Q: The target is an SRPBCC family protein from Myxococcia, perhaps a single domain of it. Every structure and every verdict on binding here is computed, and nothing has been measured.

Target sequence: MEITISENFQVSADSIWNLLRDFGGLLKWNSGSIESVTVDGEGLGAVRTIGLPGGAILQEKLEAFDDSGRSFSYSFTGKLLLPFENYLATMTVIPTEEESCKVRWESTFDPGPLSEAQAKETIEGVYRSGLSDLRKAAEG

Starting binder, a nanobody numbered sequentially along its chain: QVQLQESGGGLVQAGGSLRLSCAVSGITETPDREYWYRQAPGKQRELVAIIFIFGKKVYADSAKGRFTISRDNTKNTVYLQMDNLKPEDTAVYYCNAVHDNVSYWGQGTQVTVSS

The predicted pose of the binder on its target:
């Protein structure tokens, strides 16, 4: 199944991309629910380990990185918090005007034991919450 | 060794309520996610509810508005509160926990709803 969420931001694409391009810098923008981030490795194949409330751990692997295209992709790896298989997500920053851009967050995955409606609700909730945090970090 | 024990099943009249419990032993950590499934005779096992370690809950359409999943972390126990029960809710109910990519299953508890 596929998910796509896009939101407009009133800051330059470079301002947003400077926050997103640092794979281990997740706490700089997605801080609302995240307690810690550590990274093992550099560049493609790097794994970020994200500490969540209640002792939850989410691990994400960097699968693609396009600095000039302002895009990166990641998968779930290691300890699987969500029951999705073959999860691949992509965040893309698309300039619209000099001081505005669109951020697109999209993914493909198998929903496992969830229906498509249930999986959609879960993933879109995560993306909307993350984009809300990104707006606070970028726009103040 | 991790063990899951369901309890709270039984015979109840339509419109009644039951609370199922699933006690998790052999680990002290909260599982990454916990499920309730059910299986009626001659039918495939179906998802009823999920609770994630981060607190999110997901319900099957047949359960929404009638069933509530919850967790007591101090007892390492997951509950399914079932209200306004119907004969079609008759099934064996199974608890399932997934922790560190390992899936653990209980033996099931029978729920029978009479008309």
């Amino acid at each position: 199944m596929e998910i796509t969420i896009s939101e407009n931001f009133q800051v330059s694409a470079d301002s947003i991309w400077n926050l997103l391009r640092d794979f281990g810098g997740l706490l700089k923008w997605n801080s609302g629910s995240i307690e810690s981030v550590t990274v093992d490795g550099e560049g493609l194949g790097a794994v970020r380990t994200i500490g969540l409330p209640g002792g939850a751990i989410l691990q994400e692997k960097l699968e693609a990185f396009d600095d000039s295209g302002r895009s990166f992709s990641y998968s779930f790896t290691g300890k699987l918090l969500l029951p999705f298989e073959n999860y691949l997500a992509t965040m893309t920053v698309i300039p619209t005007e000099e001081e505005s851009c669109k951020v697109r967050w999209e993914s493909t995955f198998d929903p496992g034991p969830l229906s498509e409606a249930q999986a959609k609700e879960t993933i879109e909730g995560v993306y909307r919450s993350g984009l809300s945090d990104l707006r606070k970090a970028a726009e103040g | 060794q991790v063990q899951l024990q369901e309890s709270g099943g039984g015979l109840v009249q339509a419109g009644g309520s039951l609370r199922l419990s699933c006690a998790v032993s052999g680990i002290t950590e909260t599982p990454d996610r916990e499920y309730w499934y059910r299986q009626a005779p001659g039918k495939q096992r179906e998802l009823v509810a999920i609770i994630f370690i981060f607190g999110k809950k997901v319900y099957a359409d047949s359960a929404k508005g009638r069933f509530t999943i919850s967790r007591d972390n101090t007892k390492n126990t997951v509950y399914l509160q079932m209200d306004n029960l119907k004969p079609e809710d008759t099934a064996v109910y199974y608890c399932n926990a997934v922790h560190d990519n390992v899936s653990y299953w209980g033996q099931g508890t029978q729920v029978t709803v009479s008309s």

Q: This starting nanobody is the first template, meaning the best design so far. One candidate carries D32->T and I53->F. Is it a gain or a loss for binding?

A: Seemingly a loss, and a large one by prediction. In the template, D32 in the first binding loop (CDR1) forms a salt bridge with the target's K79, while I53 in the second (CDR2) packs against the target's A56. The candidate's predicted complex is too uncertain to read new contacts from. Threonine has no charge to offer K79, and phenylalanine may be too bulky beside a small alanine, but the pair cannot be separated. The template stays.

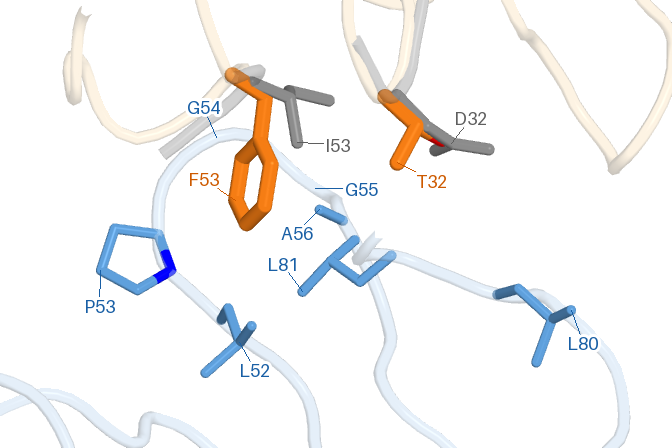
Close-up of D32->T and I53->F, with the old side chains in gray, the new ones in orange and target residues including A56, L80 and L81 in blue. Dashes in these pictures mark polar contacts in a single prediction; the text counts only contacts that most of the models share.

Q: Does the candidate with K56->S and Y59->H still hold onto the target as well as before?

A: No, it is predicted to hold on less well. Both positions are in CDR2. K56 rests against the target's T122, and Y59 uses its backbone, not its ring, to hydrogen-bond with the target's Q118. No dependable pose shows what replaces them. Serine is much shorter than lysine, so lost reach toward T122 is a plausible reason, though the histidine may contribute. The template is unchanged.

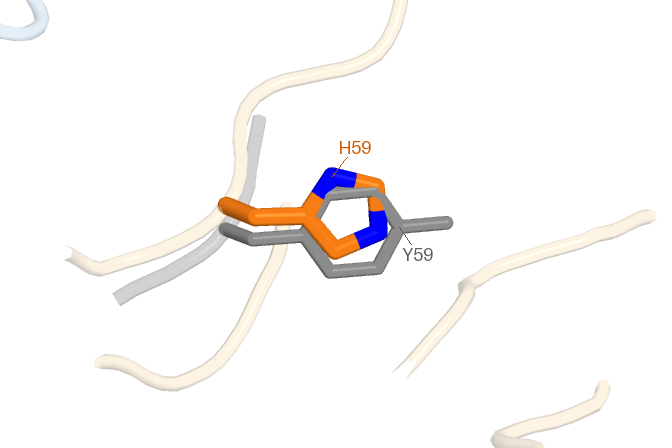
Close-up of Y59->H on the binder, where no target residue is close enough to be drawn.

Q: Next, D32->N with Y35->F. Does this candidate bind the target less well than the template?

A: Yes, much less well, according to the prediction. D32 again gives up its salt bridge with the target's K79, and Y35, also in CDR1, is the residue that packs on the target's P113. The modelled interface is not reliable enough to show the new contacts. Asparagine is close to aspartate in size but carries no charge, so the missing charge is a reasonable suspect. The template remains as it was.

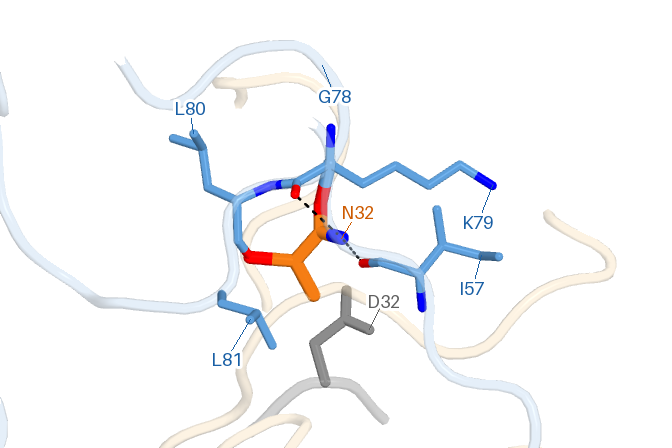
Close-up of D32->N, with target residues I57, G78, K79, L80 and L81.

Q: Do Y35->H and N101->D together make the binder stick better to the target?

A: No, they are expected to make binding far worse. Y35 packs on the target's P113. N101, in the third binding loop (CDR3), uses its side chain to hydrogen-bond with the backbone of the target's G78 and L80, and also packs on L80. Neither replacement can be placed with confidence. Aspartate brings a negative charge and loses asparagine's ability to donate a hydrogen bond from its side chain, which may hurt, but histidine could share the blame. The template is kept.

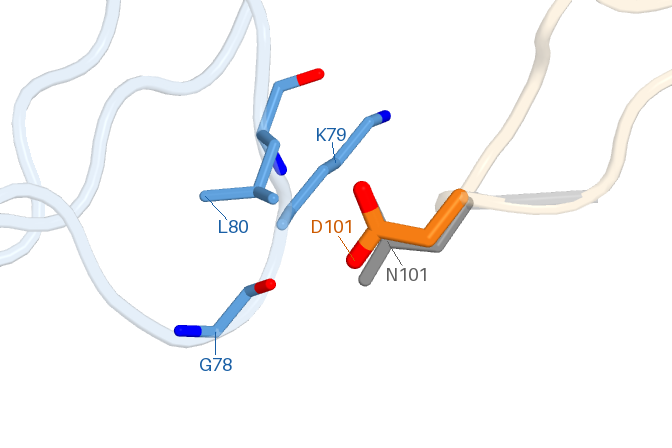
Close-up of N101->D laid onto the earlier design's pose, with target residues G78, K79 and L80.

Q: V58->A is a lone substitution. Is this candidate worse at binding the target than the template?

A: Yes, it is predicted to be worse, and here the loss belongs to one change. V58 sits in CDR2 and packs on the target's Q118, a helix residue. The alanine version yields no trustworthy pose, so its contacts stay unknown. Alanine is smaller than valine, and the likely cost is lost packing against that helix. The template stands.

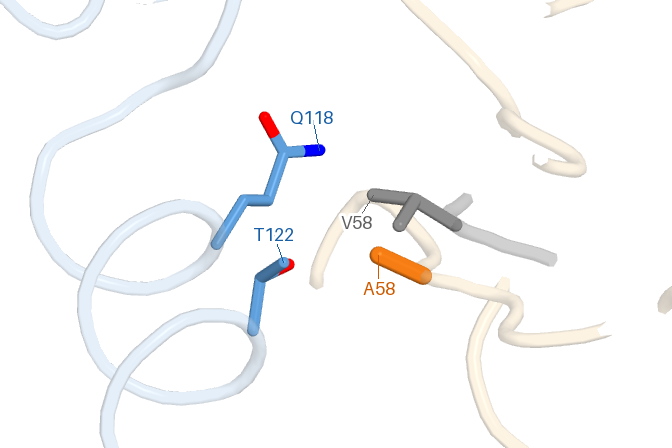
Close-up of V58->A, with target residues Q118 and T122.

Q: Another single substitution, D100->W in CDR3. Is it a gain or a loss for binding?

A: Seemingly a gain, by prediction. D100 forms a salt bridge with the target's K79; W100 gives that up and packs on the same lysine instead. A broad aromatic ring can lie against the greasy part of a lysine side chain, and D32 is still there to answer its charge, which may be why the trade pays. W100 is carried forward in the new template.

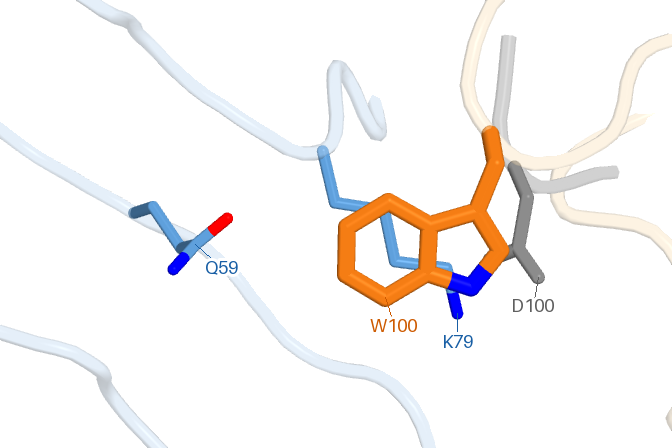
Close-up of D100->W, with target residues Q59 and K79.

Q: With W100 in place, does F52->M still hold onto the target as well as before?

A: No, the computed verdict is that it holds on less well. F52 in CDR2 packs on the target's L82 and P83, and M52 packs on the same two residues. The listed contacts therefore do not explain the loss. Methionine is greasy but has no aromatic ring, so the flat surface may matter here; that is only an inference. F52 stays in the template.

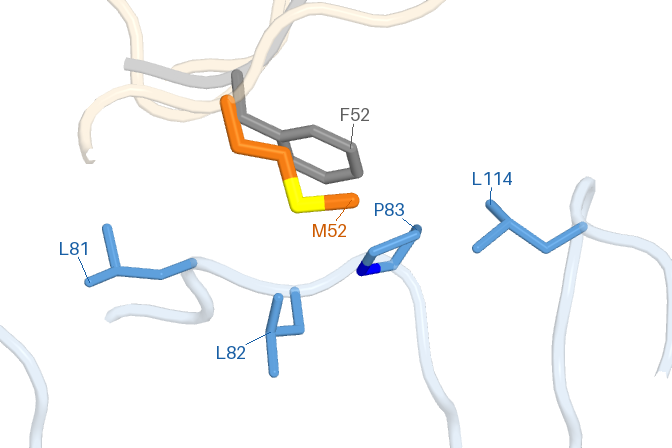
Close-up of F52->M, with target residues L81, L82, P83 and L114.

Q: What about F52->H with I53->A: does this candidate bind the target less well than the template?

A: Yes, far less well, as modelled. F52 covers the target's L82 and P83, and I53 packs on A56. The new complex is not predicted firmly enough to trace either replacement. Histidine is more polar than phenylalanine, a poor match for a greasy patch, and alanine offers less surface than isoleucine. Either could be responsible, or both. Nothing is carried forward.

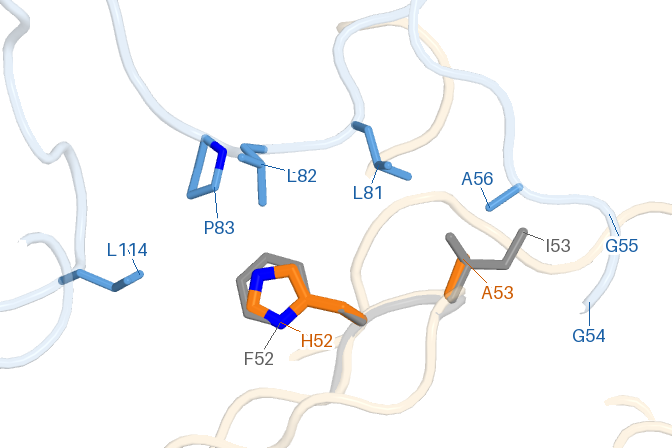
Close-up of F52->H and I53->A laid onto the earlier design's pose, with target residues including A56, L82 and P83.

Q: Do K56->N and N101->V make the binder stick better to the target?

A: No, binding is predicted to become far worse. K56 packs on the target's T122, while the N101 side chain hydrogen-bonds to the backbone of G78 and L80. The candidate's pose is too doubtful to give replacement contacts. Valine's side chain cannot hydrogen-bond at all, so the loss of that link is a likely factor, though K56->N may add to it. The template keeps both residues.

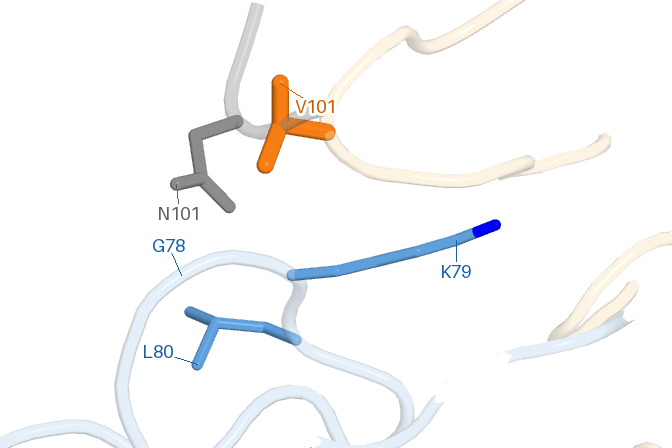
Close-up of N101->V, with target residues G78, K79 and L80.

Q: Now R33->W and I53->V. Is this candidate worse at binding the target than the template?

A: No, it is predicted to be better. R33, in CDR1, hydrogen-bonds to the backbone of the target's L80 and L81 and packs on P83. W33 instead packs along L80, L81, L82 and P83, which suits a large aromatic side chain on a greasy loop. V53 still packs on A56, and W100 now also touches the target's I57. The two changes arrive together, so neither can claim the gain alone. W33 and V53 both enter the template.

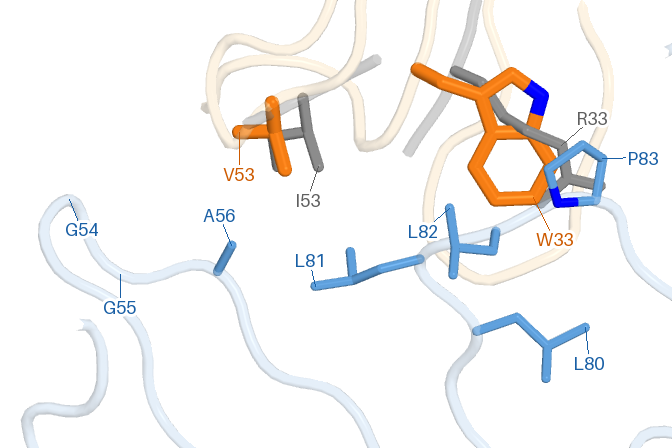
Close-up of R33->W and I53->V, with target residues including A56, L80, L81, L82 and P83.

Q: Is the candidate with Y35->M and V53->W a gain or a loss for binding?

A: Seemingly a loss, and a large one in the predictions. Y35 packs on the target's P113 and V53 on A56, but the candidate gives no settled picture of either new side chain. Tryptophan is far larger than valine and may not fit beside A56, though the methionine cannot be cleared. The template keeps Y35 and V53.

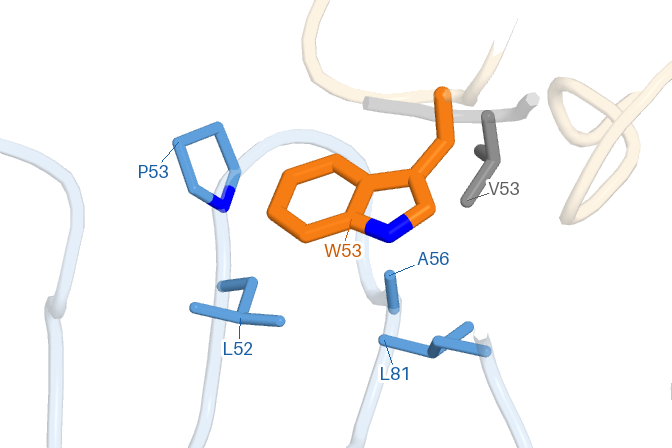
Close-up of V53->W, with target residues L52, P53, A56 and L81.

Q: Does the candidate with D32->Q and Y35->F still hold onto the target as well as before?

A: No, less well by prediction, even though its contacts look respectable. D32 had a salt bridge with the target's K79 and packed on L81. Q32 packs on K79 and L80 and hydrogen-bonds to the backbone of L80, while F35 still packs on P113. The binder's E29 even picks up a salt bridge with K79. Perhaps these do not fully replace the charge at position 32, but the contacts alone do not settle it. The template is unchanged.

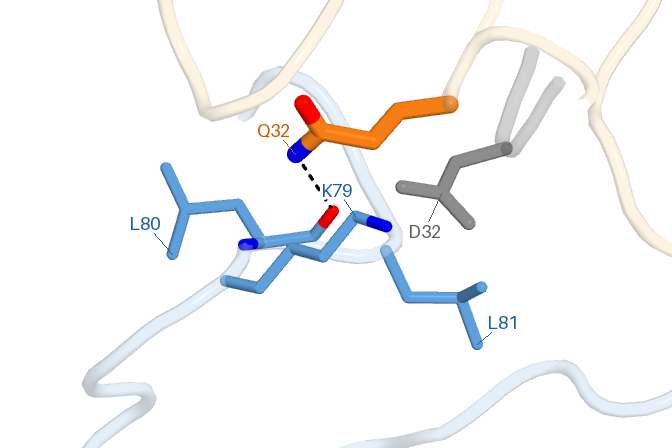
Close-up of D32->Q, with target residues K79, L80 and L81.

Q: D32->E keeps the negative charge, and I50->R comes with it. Does this candidate bind the target less well than the template?

A: Yes, far less well, in the computed ranking. D32 pairs with the target's K79, and I50 in CDR2 packs on L114. No convincing pose shows where the new side chains go. Arginine puts a charge where a greasy side chain met a leucine, a likely problem. Glutamate is also longer than aspartate, so its part remains open. Both original residues stay.

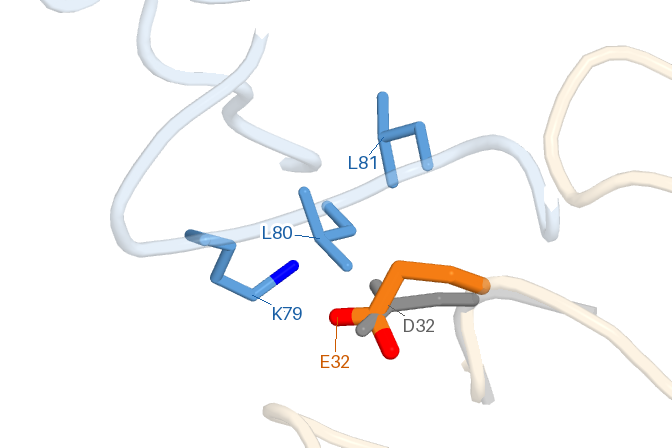
Close-up of D32->E laid onto the earlier design's pose, with target residues K79, L80 and L81.

Q: Do W33->G and K56->R make the binder stick better to the target?

A: No, they are predicted to make binding worse. W33 packs on the target's L80, L81, L82 and P83; G33 has no side chain and makes no lasting contact. K56 in this template forms a salt bridge with the target's E121, whereas R56 packs on T122. L47, in the framework, gains packing on L114, but Y35 loses P113. The emptied position 33 is the plainest likely cause, without excluding R56. The template holds.

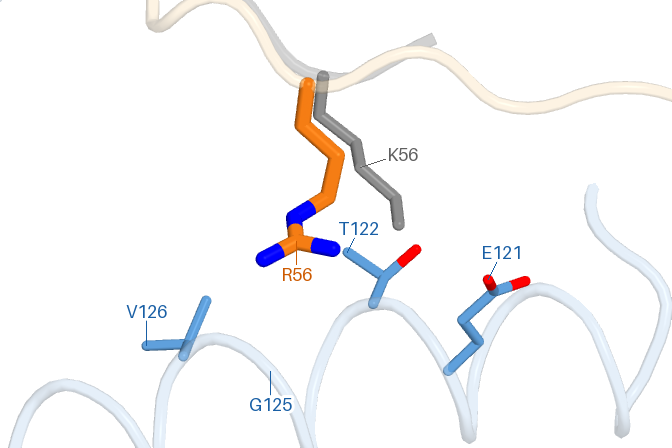
Close-up of K56->R, with target residues E121, T122, G125 and V126.

Q: Is the candidate with Y35->I and N101->L worse at binding the target than the template?

A: Yes, it is predicted to be worse. I35 still packs on the target's P113, and L101 still packs on L80, but the side-chain hydrogen bonds from N101 to the backbone of G78 and L80 are gone. F52 gains T122, while W33 loses L80. Leucine cannot make those hydrogen bonds, which probably matters, though isoleucine may also play a part. Y35 and N101 remain.

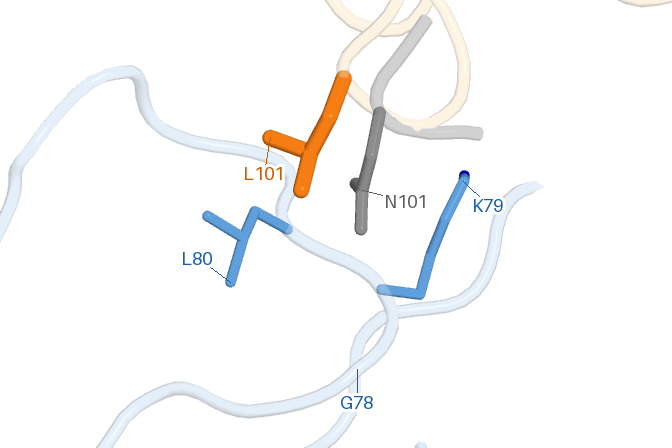
Close-up of N101->L, with target residues G78, K79 and L80.

Q: V58->T and Y59->H come as a pair. Is this candidate a gain or a loss for binding?

A: Seemingly a gain, and a large one by prediction. T58 keeps V58's packing on the target's Q118 and adds a hydrogen bond to E121. Y59's backbone hydrogen bond to Q118 disappears, leaving H59 with only marginal contact there. L47 now packs on L114, and F52 reaches T122. Threonine is close to valine in size but has a hydroxyl, which fits a polar helix face, though the pair's effects cannot be divided. T58 and H59 both join the template.

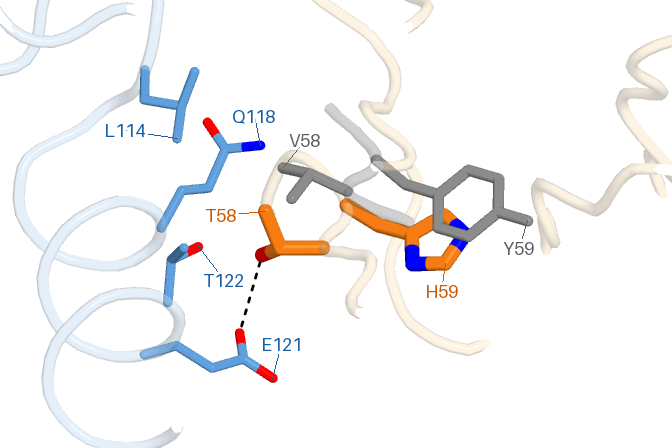
Close-up of V58->T and Y59->H, with target residues L114, Q118, E121 and T122.

Q: Does the candidate with T58->R and W100->M still hold onto the target as well as before?

A: No, it is predicted to hold on far less well. T58 packs on the target's Q118 and hydrogen-bonds to E121, and W100 packs on I57 and K79. The new pose is too unsure to reveal substitutes for these contacts. Arginine is much larger than threonine and methionine lacks tryptophan's ring system, so either change could do the damage. The template is retained.

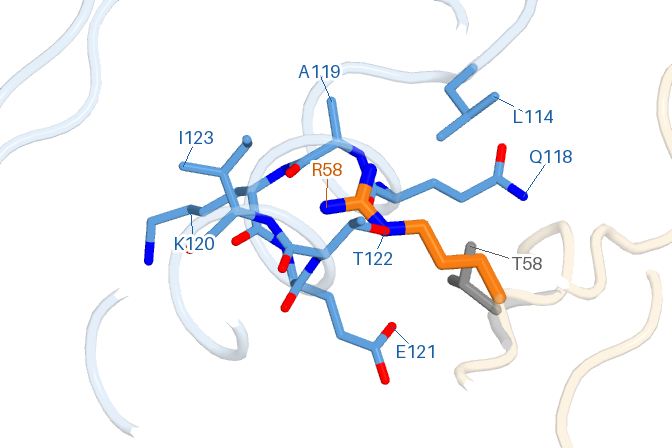
Close-up of T58->R laid onto the earlier design's pose, with target residues including Q118, E121 and T122.

Q: Which design ends up best overall, and how does it differ from the start?

A: It is the candidate that brought in T58 and H59, on top of W100, W33 and V53. It is predicted to bind far better than the starting nanobody, with a confidently modelled interface.

Best design: QVQLQESGGGLVQAGGSLRLSCAVSGITETPDWEYWYRQAPGKQRELVAIIFVFGKKTHADSAKGRFTISRDNTKNTVYLQMDNLKPEDTAVYYCNAVHWNVSYWGQGTQVTVSS

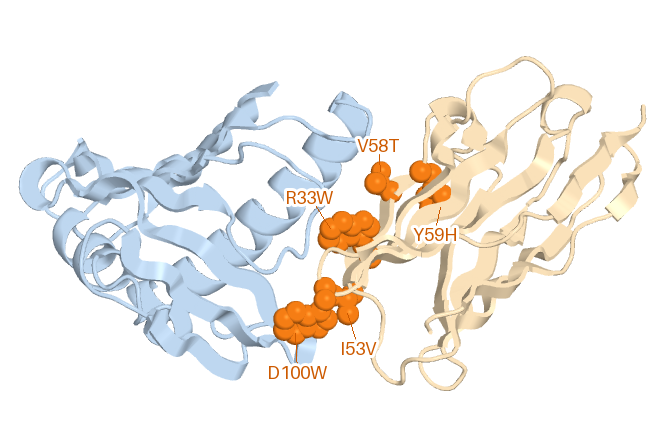
The whole complex, with the target in pale blue, the binder in pale orange and the side chains that differ from the start as orange spheres.

Q: What does this target want from a binder?

A: The predictions favor a broad greasy surface over the target's L80 to P83 loop, framed by a few well-placed polar contacts. W33, F52 and F54 cover that loop. F52->M alone is predicted to be worse, so an aromatic side chain looks preferable at 52. W33 arrived in a winning pair, so its own share is unproven. At position 100, tryptophan is the clearest single gain, packing on K79 and later I57.

Beside the target's A56, position 53 seems to suit a mid-sized greasy side chain: valine sits in the best design, while alanine, phenylalanine and tryptophan appear only in losing pairs. I50 meets L114 and Y35 meets P113. Keeping both is the cautious choice, since every replacement tried there came in a losing pair.

Among the polar positions, D32 is best kept for its salt bridge with K79; threonine, asparagine, glutamine and even glutamate all feature in losing pairs. N101 should keep its side-chain hydrogen bonds to the target's backbone, as aspartate, valine and leucine all fall in losing pairs too. Facing the helix, threonine at 58 looks favorable, alanine alone is predicted to be worse, and arginine is suspect. K56 is also safer left alone. H59 is harder to judge, having appeared in both a losing and a winning pair.

What to avoid, then, is uncharged side chains at 32, bulky ones at 53, shrinking 58 to alanine, and trading away the side-chain hydrogen bonds at 101. Where changes were tried only in pairs, these remain cautions, not settled rules.